# Side-chain replacements in a minibinder against a bacterial periplasmic protein

The target is the periplasmic component (surface antigen) of an ABC-type metal ion transport system from Lactobacillaceae.

Target sequence: MTYNEGNKDGQLAVLGTTYIQPMGLYSKKYSKLGSIPDGSTLAIANDPAAESRGLKLLASAGLLQLKQHGSNVLVTPQDIKKNPHNYKITTILSTNAPSVLKDNSVAAVAIDNTTAQEAGLNVFKDSIYHEKLEQNTKANVNVIVTTKKNANNATYKKLVKLYHNKAIQKYIQKKFPGKVEVNKSVKYLKN

Starting minibinder: MKKKKKKKKLQQKLKQQIKEDVKSGKIFIYTIAEAEAPNFKFKYKRSVQLDRLILMMFVKEEEE

A model of the two together, with the target as the first chain:
């Protein structure tokens, strides 16, 4: 028996790709990574995917070292190999990240770009460090999903096509500058 | 005149249907990593940005 009856539809269906966007590290107090004092508190999100992405962001920034891992492997704080600056890594609800950014006790906060944009932040202007797109993994590509039973819904398929319309993409790029279009097949994502 | 008013009304109804489907958990935007993470189904974020993206898409289609 592969599925729990309480998990009604059991599976999600990917309808299509949309965008990739960089996670940023933000600080109210410090404009440079090297200015963050030893022993400072750094905040990352508490859900497994965003926690792992936040840790990888900190490692990419050179603030700590992670144990060797595959690019698709979720890491936890137990995977920290070296923390030479003795940073205190705390986890938060991702939706609270903009408020935590204003907390004087927190030196820097990793914030996903959707949350950052909803708070009026521009990852390219306001972050002290952000992911580089060529270094992002396919696991960070955003996709429109529905339940398997709704996978053939014609309105949902139309929504996916509409997202990739050239004129609409022009307005999306203007309004949401961090959302870089990914117009690829589902096969591309499985590598 | 009448035709244009009916088209705008239909567009608004379709927009409202998509908003309701997002709210009721029929359609989402997630990363692959989020969708595969443990206990992900219990950490829903309501995404104001999905609503905005949908609105912009219908506004631009209307301007065609």

All structures here are computed, and every effect on binding is judged from a model's assessment of the interface, not from measurement.

1. The binder replacements K43Q and L53R give a mutant with lower predicted affinity than the starting design, which remains the current lead. K43, in a loop, has no lasting contact with the target, while L53, in helix 4, rests against target I172. The mutant cannot be placed reliably, so its contacts are unknown. A charged arginine plausibly suits this nonpolar spot less well than leucine, though the two replacements cannot be separated.

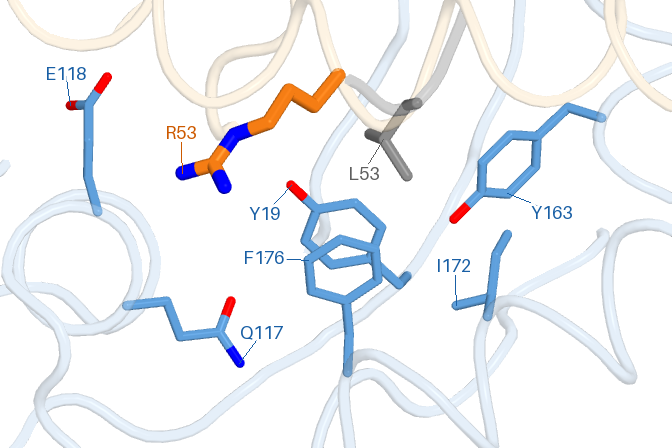
Binder L53R near target Y19, Y163, I172 and F176, with the old side chain gray, the new one orange and target residues blue. These views use one predicted model apiece and draw its polar contacts as dashes; only those that persist from model to model count as bonds in the text.

2. With E34F and L53N, the binder is a far poorer predicted binder than the current lead. E34, in helix 3, originally lies against target A49, and L53 against target I172. Again the model finds no dependable pose. Asparagine offers a polar amide where leucine offered hydrocarbon, which may weaken the fit, but the bulky phenylalanine could also contribute.

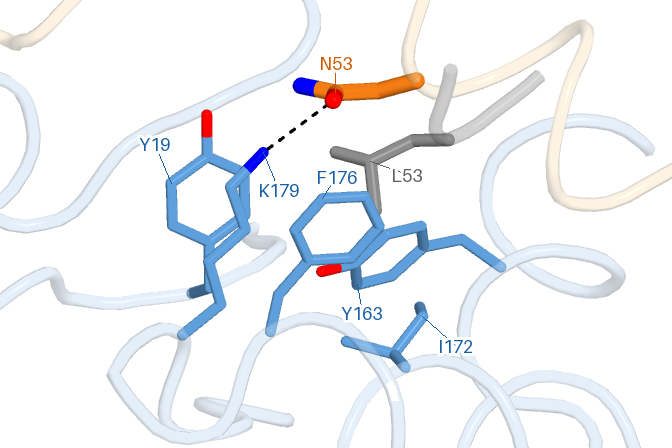
Binder L53N among target Y19, Y163, I172, F176 and K179.

3. The mutant carrying I29L and I32Y outperforms the current lead in silico and takes its place. In binder strand 1, L29 keeps the isoleucine's contacts with target T18, Y19 and N142 and also reaches V143 and I144. In helix 3, Y32 retains the backbone hydrogen bonds to target A139 and V141 and the contacts with A139 and L189, while trading V143 for V14. Elsewhere, binder Q49 leaves target T114. Better coverage of the target's nonpolar strand residues is a likely explanation, although neither replacement can be credited alone.

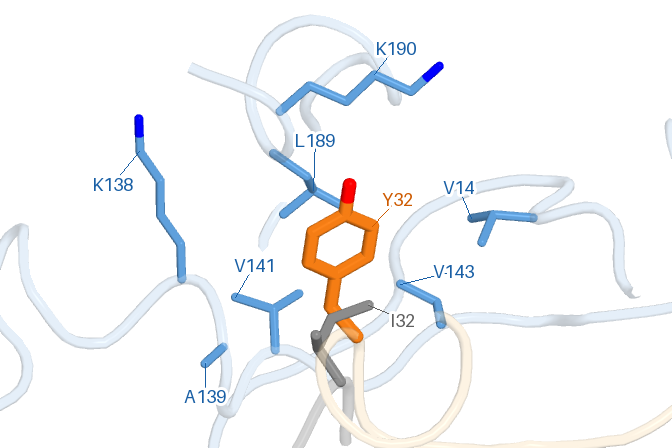
Binder I32Y with target V14, A139, V141, V143 and L189.

4. Predicted affinity is lower after G25F and R52L, and both are discarded. In the current lead, R52 of helix 4 forms a salt bridge with target E118; leucine cannot do so and finds no other regular partner. The loop residue G25 has no persistent contact, and phenylalanine there only grazes target T147. Binder F58 also parts from target L162. The mutant seems to surrender a charge pair for very little new nonpolar contact.

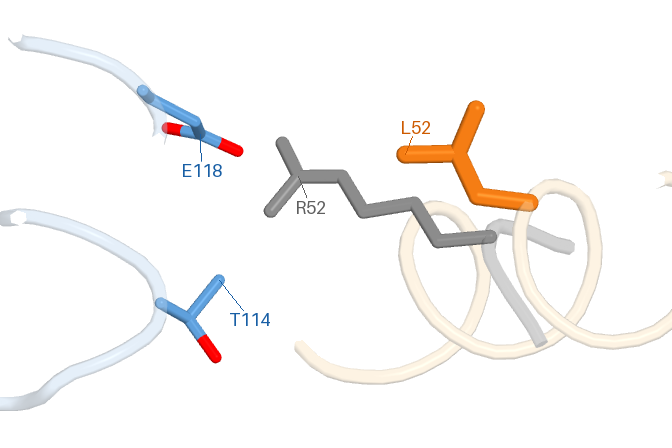
Binder R52L beside target T114 and E118.

5. D21Y with T31E underperforms the current lead in silico. D21, in helix 2, hydrogen-bonds to target Y156. Tyrosine lies against target T155 and Y156 but loses that bond, and although binder I27 gains target L159, binder L14 and I18 lose their hold on T155, and I18 on Y156. In strand 1, E31 keeps the threonine's contact with target N140, adding a hydrogen bond to it and a salt bridge to target R53. The disturbance along helix 2 may outweigh these attractive polar gains.

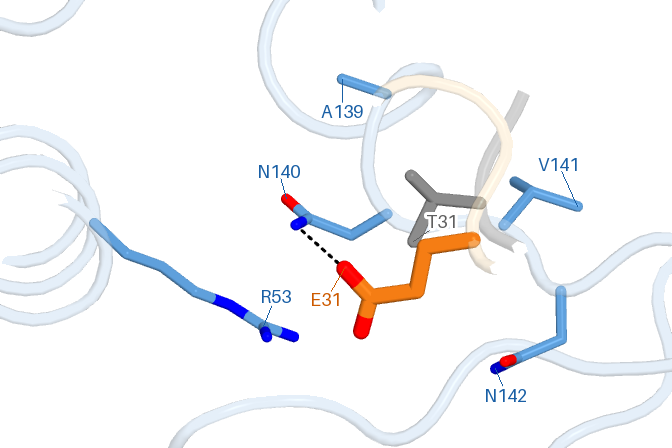
Binder T31E near target R53, N140 and N142.

6. Y30I and T31K, neighbors in strand 1, yield a better predicted binder, which becomes the current lead. I30 preserves the backbone hydrogen bond to target V143 and the contact with V145, but gives up the tyrosine's contact with L12. K31 still touches target N140 and brings its positive charge close to target R53, normally an unfavorable arrangement. Elsewhere, binder Y32 moves from target A139 to V143, L50 gains target I144 as I27 loses it, and I54 gains target L159. Isoleucine's preference for strands and this repacking may account for the gain; the lysine's own contacts do not.

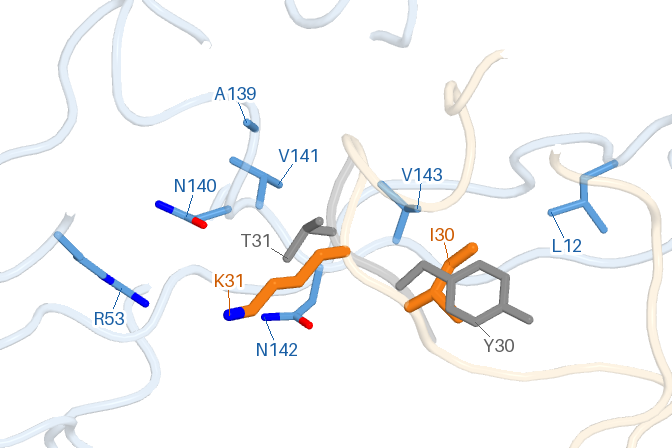
Binder Y30I and T31K with target L12, R53, N140 and V143.

7. Introducing K43E and I54A lowers predicted affinity relative to the current lead. Neither lysine nor glutamate at loop position 43 engages the target consistently. I54, in helix 4, sits against target L159, and alanine is too short to do the same. That missing hydrophobic contact is the most evident explanation, though an effect of the charge reversal is not excluded.

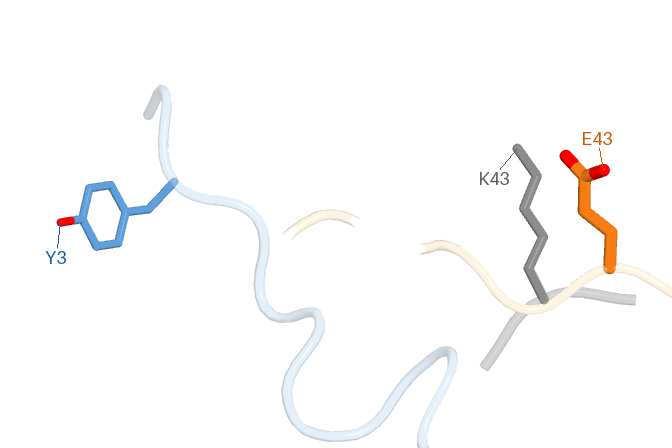
Binder K43E near target Y3.

8. The F40Y and L53V mutant is a poorer predicted binder than the current lead. At loop position 40, either ring contacts target L12. In helix 4, L53 by now touches target Y19, Y163 and F176, whereas valine keeps Y163, picks up K179 and loses the other rings. Together with the arginine and asparagine mutants, this suggests that position 53 needs both nonpolar character and leucine's reach.

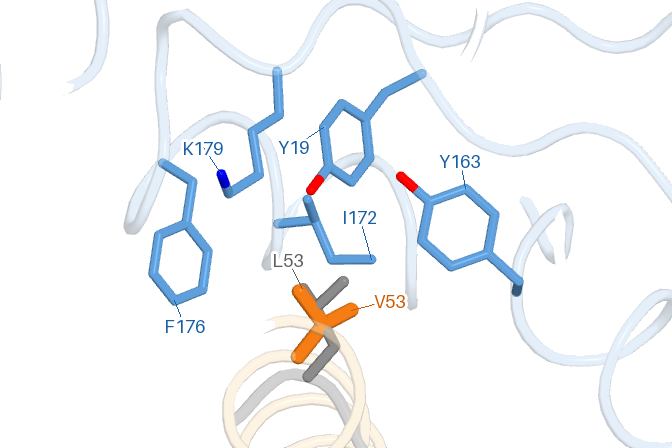
Binder L53V among target Y19, Y163, F176 and K179.

9. K43L combined with M57E gives much lower predicted affinity than the current lead. The new loop leucine merely brushes target L12, where lysine had no stable partner. M57, in helix 4, fits among target L162, Y163, I168 and I172; glutamate retains only I168 of these and turns to Y171. Binder L29, Y32 and L53 also lose contact with target I144, V143 and Y19, respectively. A carboxylate is probably costly in this hydrophobic patch, which cannot replace the water it sheds.

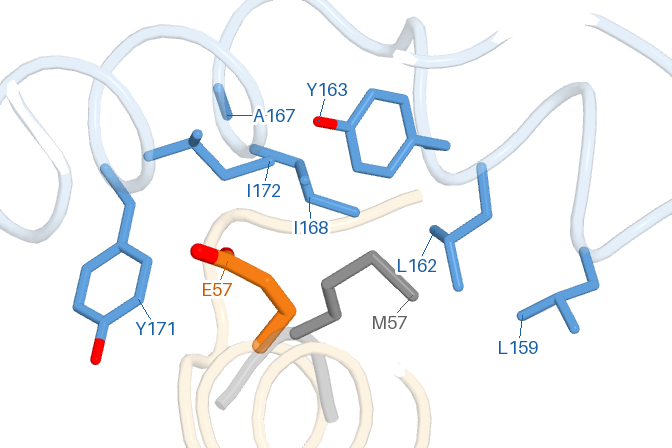
Binder M57E with target L162, Y163, I168, Y171 and I172.

10. S24A and K26M together underperform the current lead by a wide margin in silico. S24, in helix 2, has no regular target contact, and K26, in the following loop, hydrogen-bonds through its backbone to target T146. The mutant has no trustworthy pose. Since methionine could in principle make the same backbone bond, the known contacts leave this result unexplained.

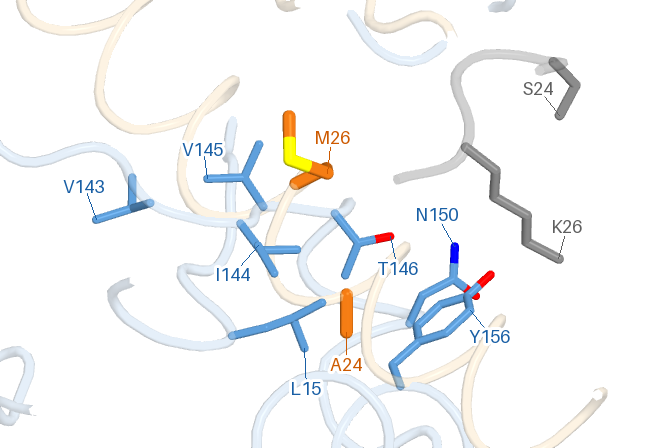
Binder K26M and S24A, laid onto the earlier design's pose, near target V145, T146, N150 and Y156.

11. Predicted affinity falls below that of the current lead with Q49A and F58V, both in helix 4. Q49 hydrogen-bonds to target K179, whereas alanine only skims target Y19. F58 covers target L159 and L162, and valine holds neither. Binder I27 regains target I144, but this apparently does not make up for shortening a polar and a nonpolar anchor at once.

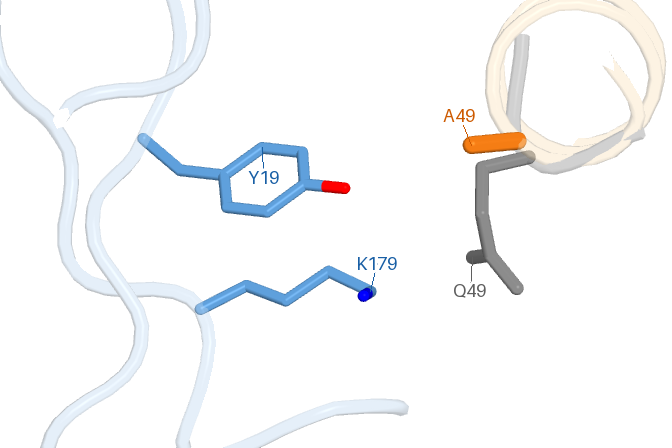
Binder Q49A beside target Y19 and K179.

12. F28L paired with Q49D makes a poorer predicted binder, and the current lead stands. In strand 1, L28 keeps the backbone pairing with target V145 but loses the phenylalanine's side-chain contacts with V145 and L12. D49 hydrogen-bonds to target Y19 in place of K179, and binder L50 leaves target I144. Thinner packing on the strand, the changed hydrogen bond or both may be responsible.

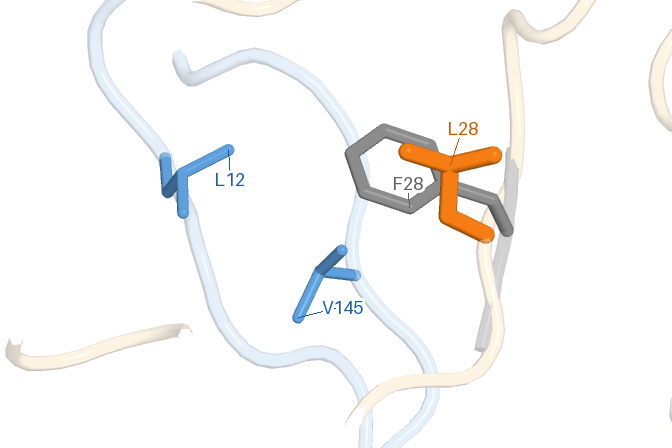
Binder F28L beside target L12 and V145.

13. The replacements L29R and A33G sharply lower predicted affinity against the current lead. In strand 1, arginine hydrogen-bonds to target Y19 and N142 but abandons the leucine's contacts with T18, V143 and I144. In helix 3, glycine keeps the backbone bond to target A139 but lacks the methyl group that touched it. Binder Y32 shifts from target V143 back to A139, while L50 and L53 lose target I144 and Y19. The new hydrogen bonds appear to be poor compensation for hydrophobic packing, and glycine may also loosen the helix.

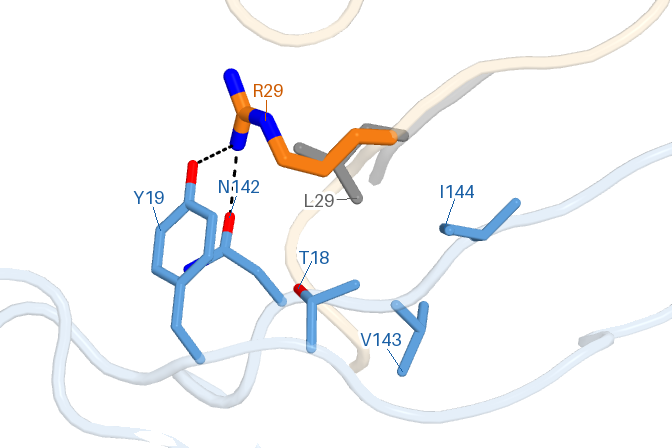
Binder L29R among target T18, Y19, N142, V143 and I144.

14. With L29Y and Y32H, the mutant falls far short of the current lead in silico. Before the change, L29 fits against target T18, Y19 and N142 to I144, and Y32 lies on target V143 and L189 with a backbone bond to V141. No reliable pose emerges afterward. Tyrosine may be too bulky for a site that accommodates isoleucine and leucine, and histidine may be too polar for the surface at position 32.

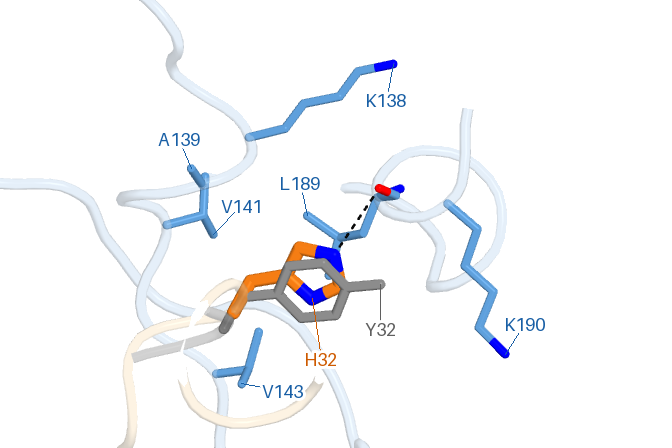
Binder Y32H near target V141, V143 and L189.

15. D21V and S24A, both in helix 2, produce a much poorer predicted binder than the current lead. Valine loses the aspartate's hydrogen bond to target Y156 and touches T155 and L159 instead, while A24 meets Y156, which serine did not. The binder shifts on the target: I27, Y32 and M57 gain contacts, but L14 and I18 leave target T155 and F28 leaves target L12. As with D21Y, the pattern suggests that the aspartate helps position helix 2. S24A also appeared in mutant 10, however, and may carry its own penalty.

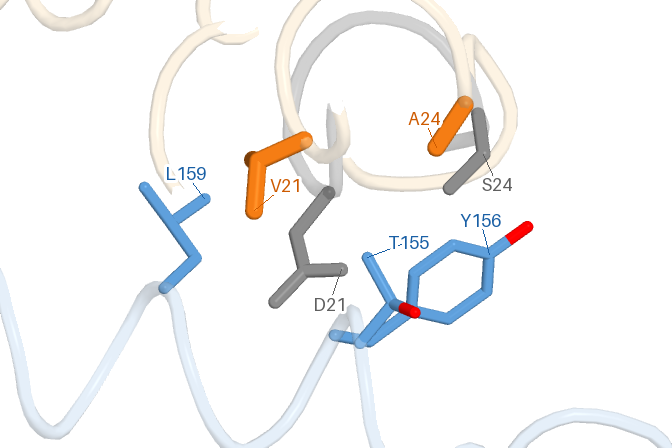
Binder D21V and S24A near target T155, Y156 and L159, with the old binder laid onto the new pose.

16. For F42T with M57K, predicted affinity is far lower than for the current lead. The loop residue F42 contacts target L12 and T147, whereas threonine makes only a glancing contact with target Y3. K57 keeps just I168 from the methionine's hydrophobic patch. The pose moves, and although binder I27 gains target I144, L14, L53 and M56 lose target T155, Y19 and F176. Position 57 seems to tolerate neither sign of charge, though the missing ring may share the blame here.

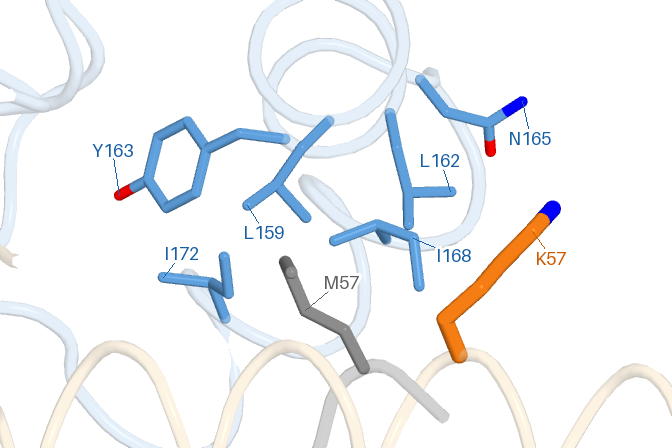
Binder M57K with target L162, Y163, I168 and I172.

17. The K26E and F28M mutant has higher predicted affinity and replaces the current lead. In the loop, E26 keeps the backbone bond to target T146 and adds a hydrogen bond to N150. In strand 1, M28 loses target L12 but, unlike leucine, holds V145 through both backbone and side chain. Binder F42 gains target T146 and Q49 regains T114, while L50 loses I144. The added polar bond and the retained strand packing plausibly contribute, in unknown shares.

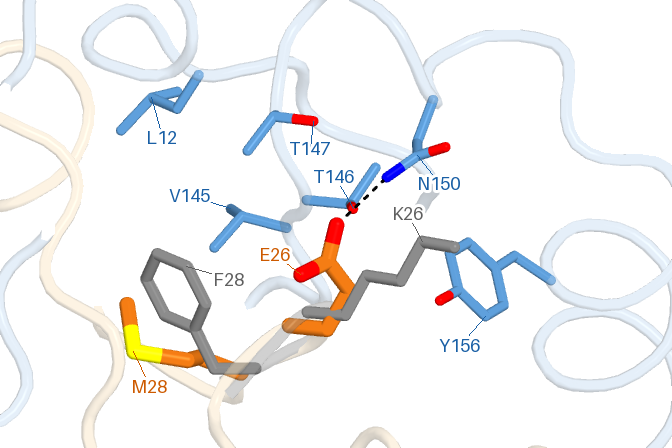
Binder K26E and F28M with target L12, V145, T146 and N150.

The best design overall carries K26E, F28M, I29L, Y30I, T31K and I32Y. Its modelled interface is confident, and it is a far better predicted binder than the starting design.

Final sequence: MKKKKKKKKLQQKLKQQIKEDVKSGEIMLIKYAEAEAPNFKFKYKRSVQLDRLILMMFVKEEEE

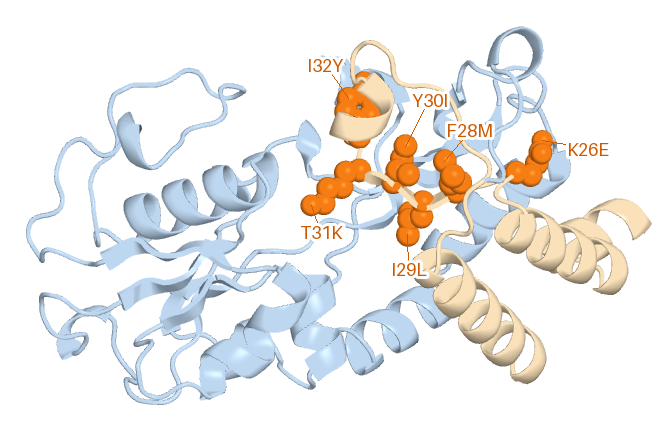
The whole final complex, with the target pale blue, the binder pale orange and the side chains that differ from the start as orange spheres.

The predictions favor a binder that pairs with the target's strand at V143 and V145 while covering the nearby hydrophobic helical surface. Because replacements came in pairs, the preferences at single positions remain inferences. Along the binder's strand and the helix after it, the favored set is methionine at 28, leucine at 29, isoleucine at 30, tyrosine at 32 and alanine at 33, with F42 adding aromatic contact from a loop. In helix 4, L53, I54, M57 and F58 supply sizable nonpolar side chains for target L159, L162, Y163, I168, I172 and F176.

Around this core, the models favor polar partners: binder D21 for target Y156, E26 for N150 and Q49 for K179, with S24 and R52 best retained. They disfavor charge at binder positions 29, 53 and 57, shorter side chains at the hydrophobic anchors, and new hydrogen bonds or salt bridges gained at the expense of packing.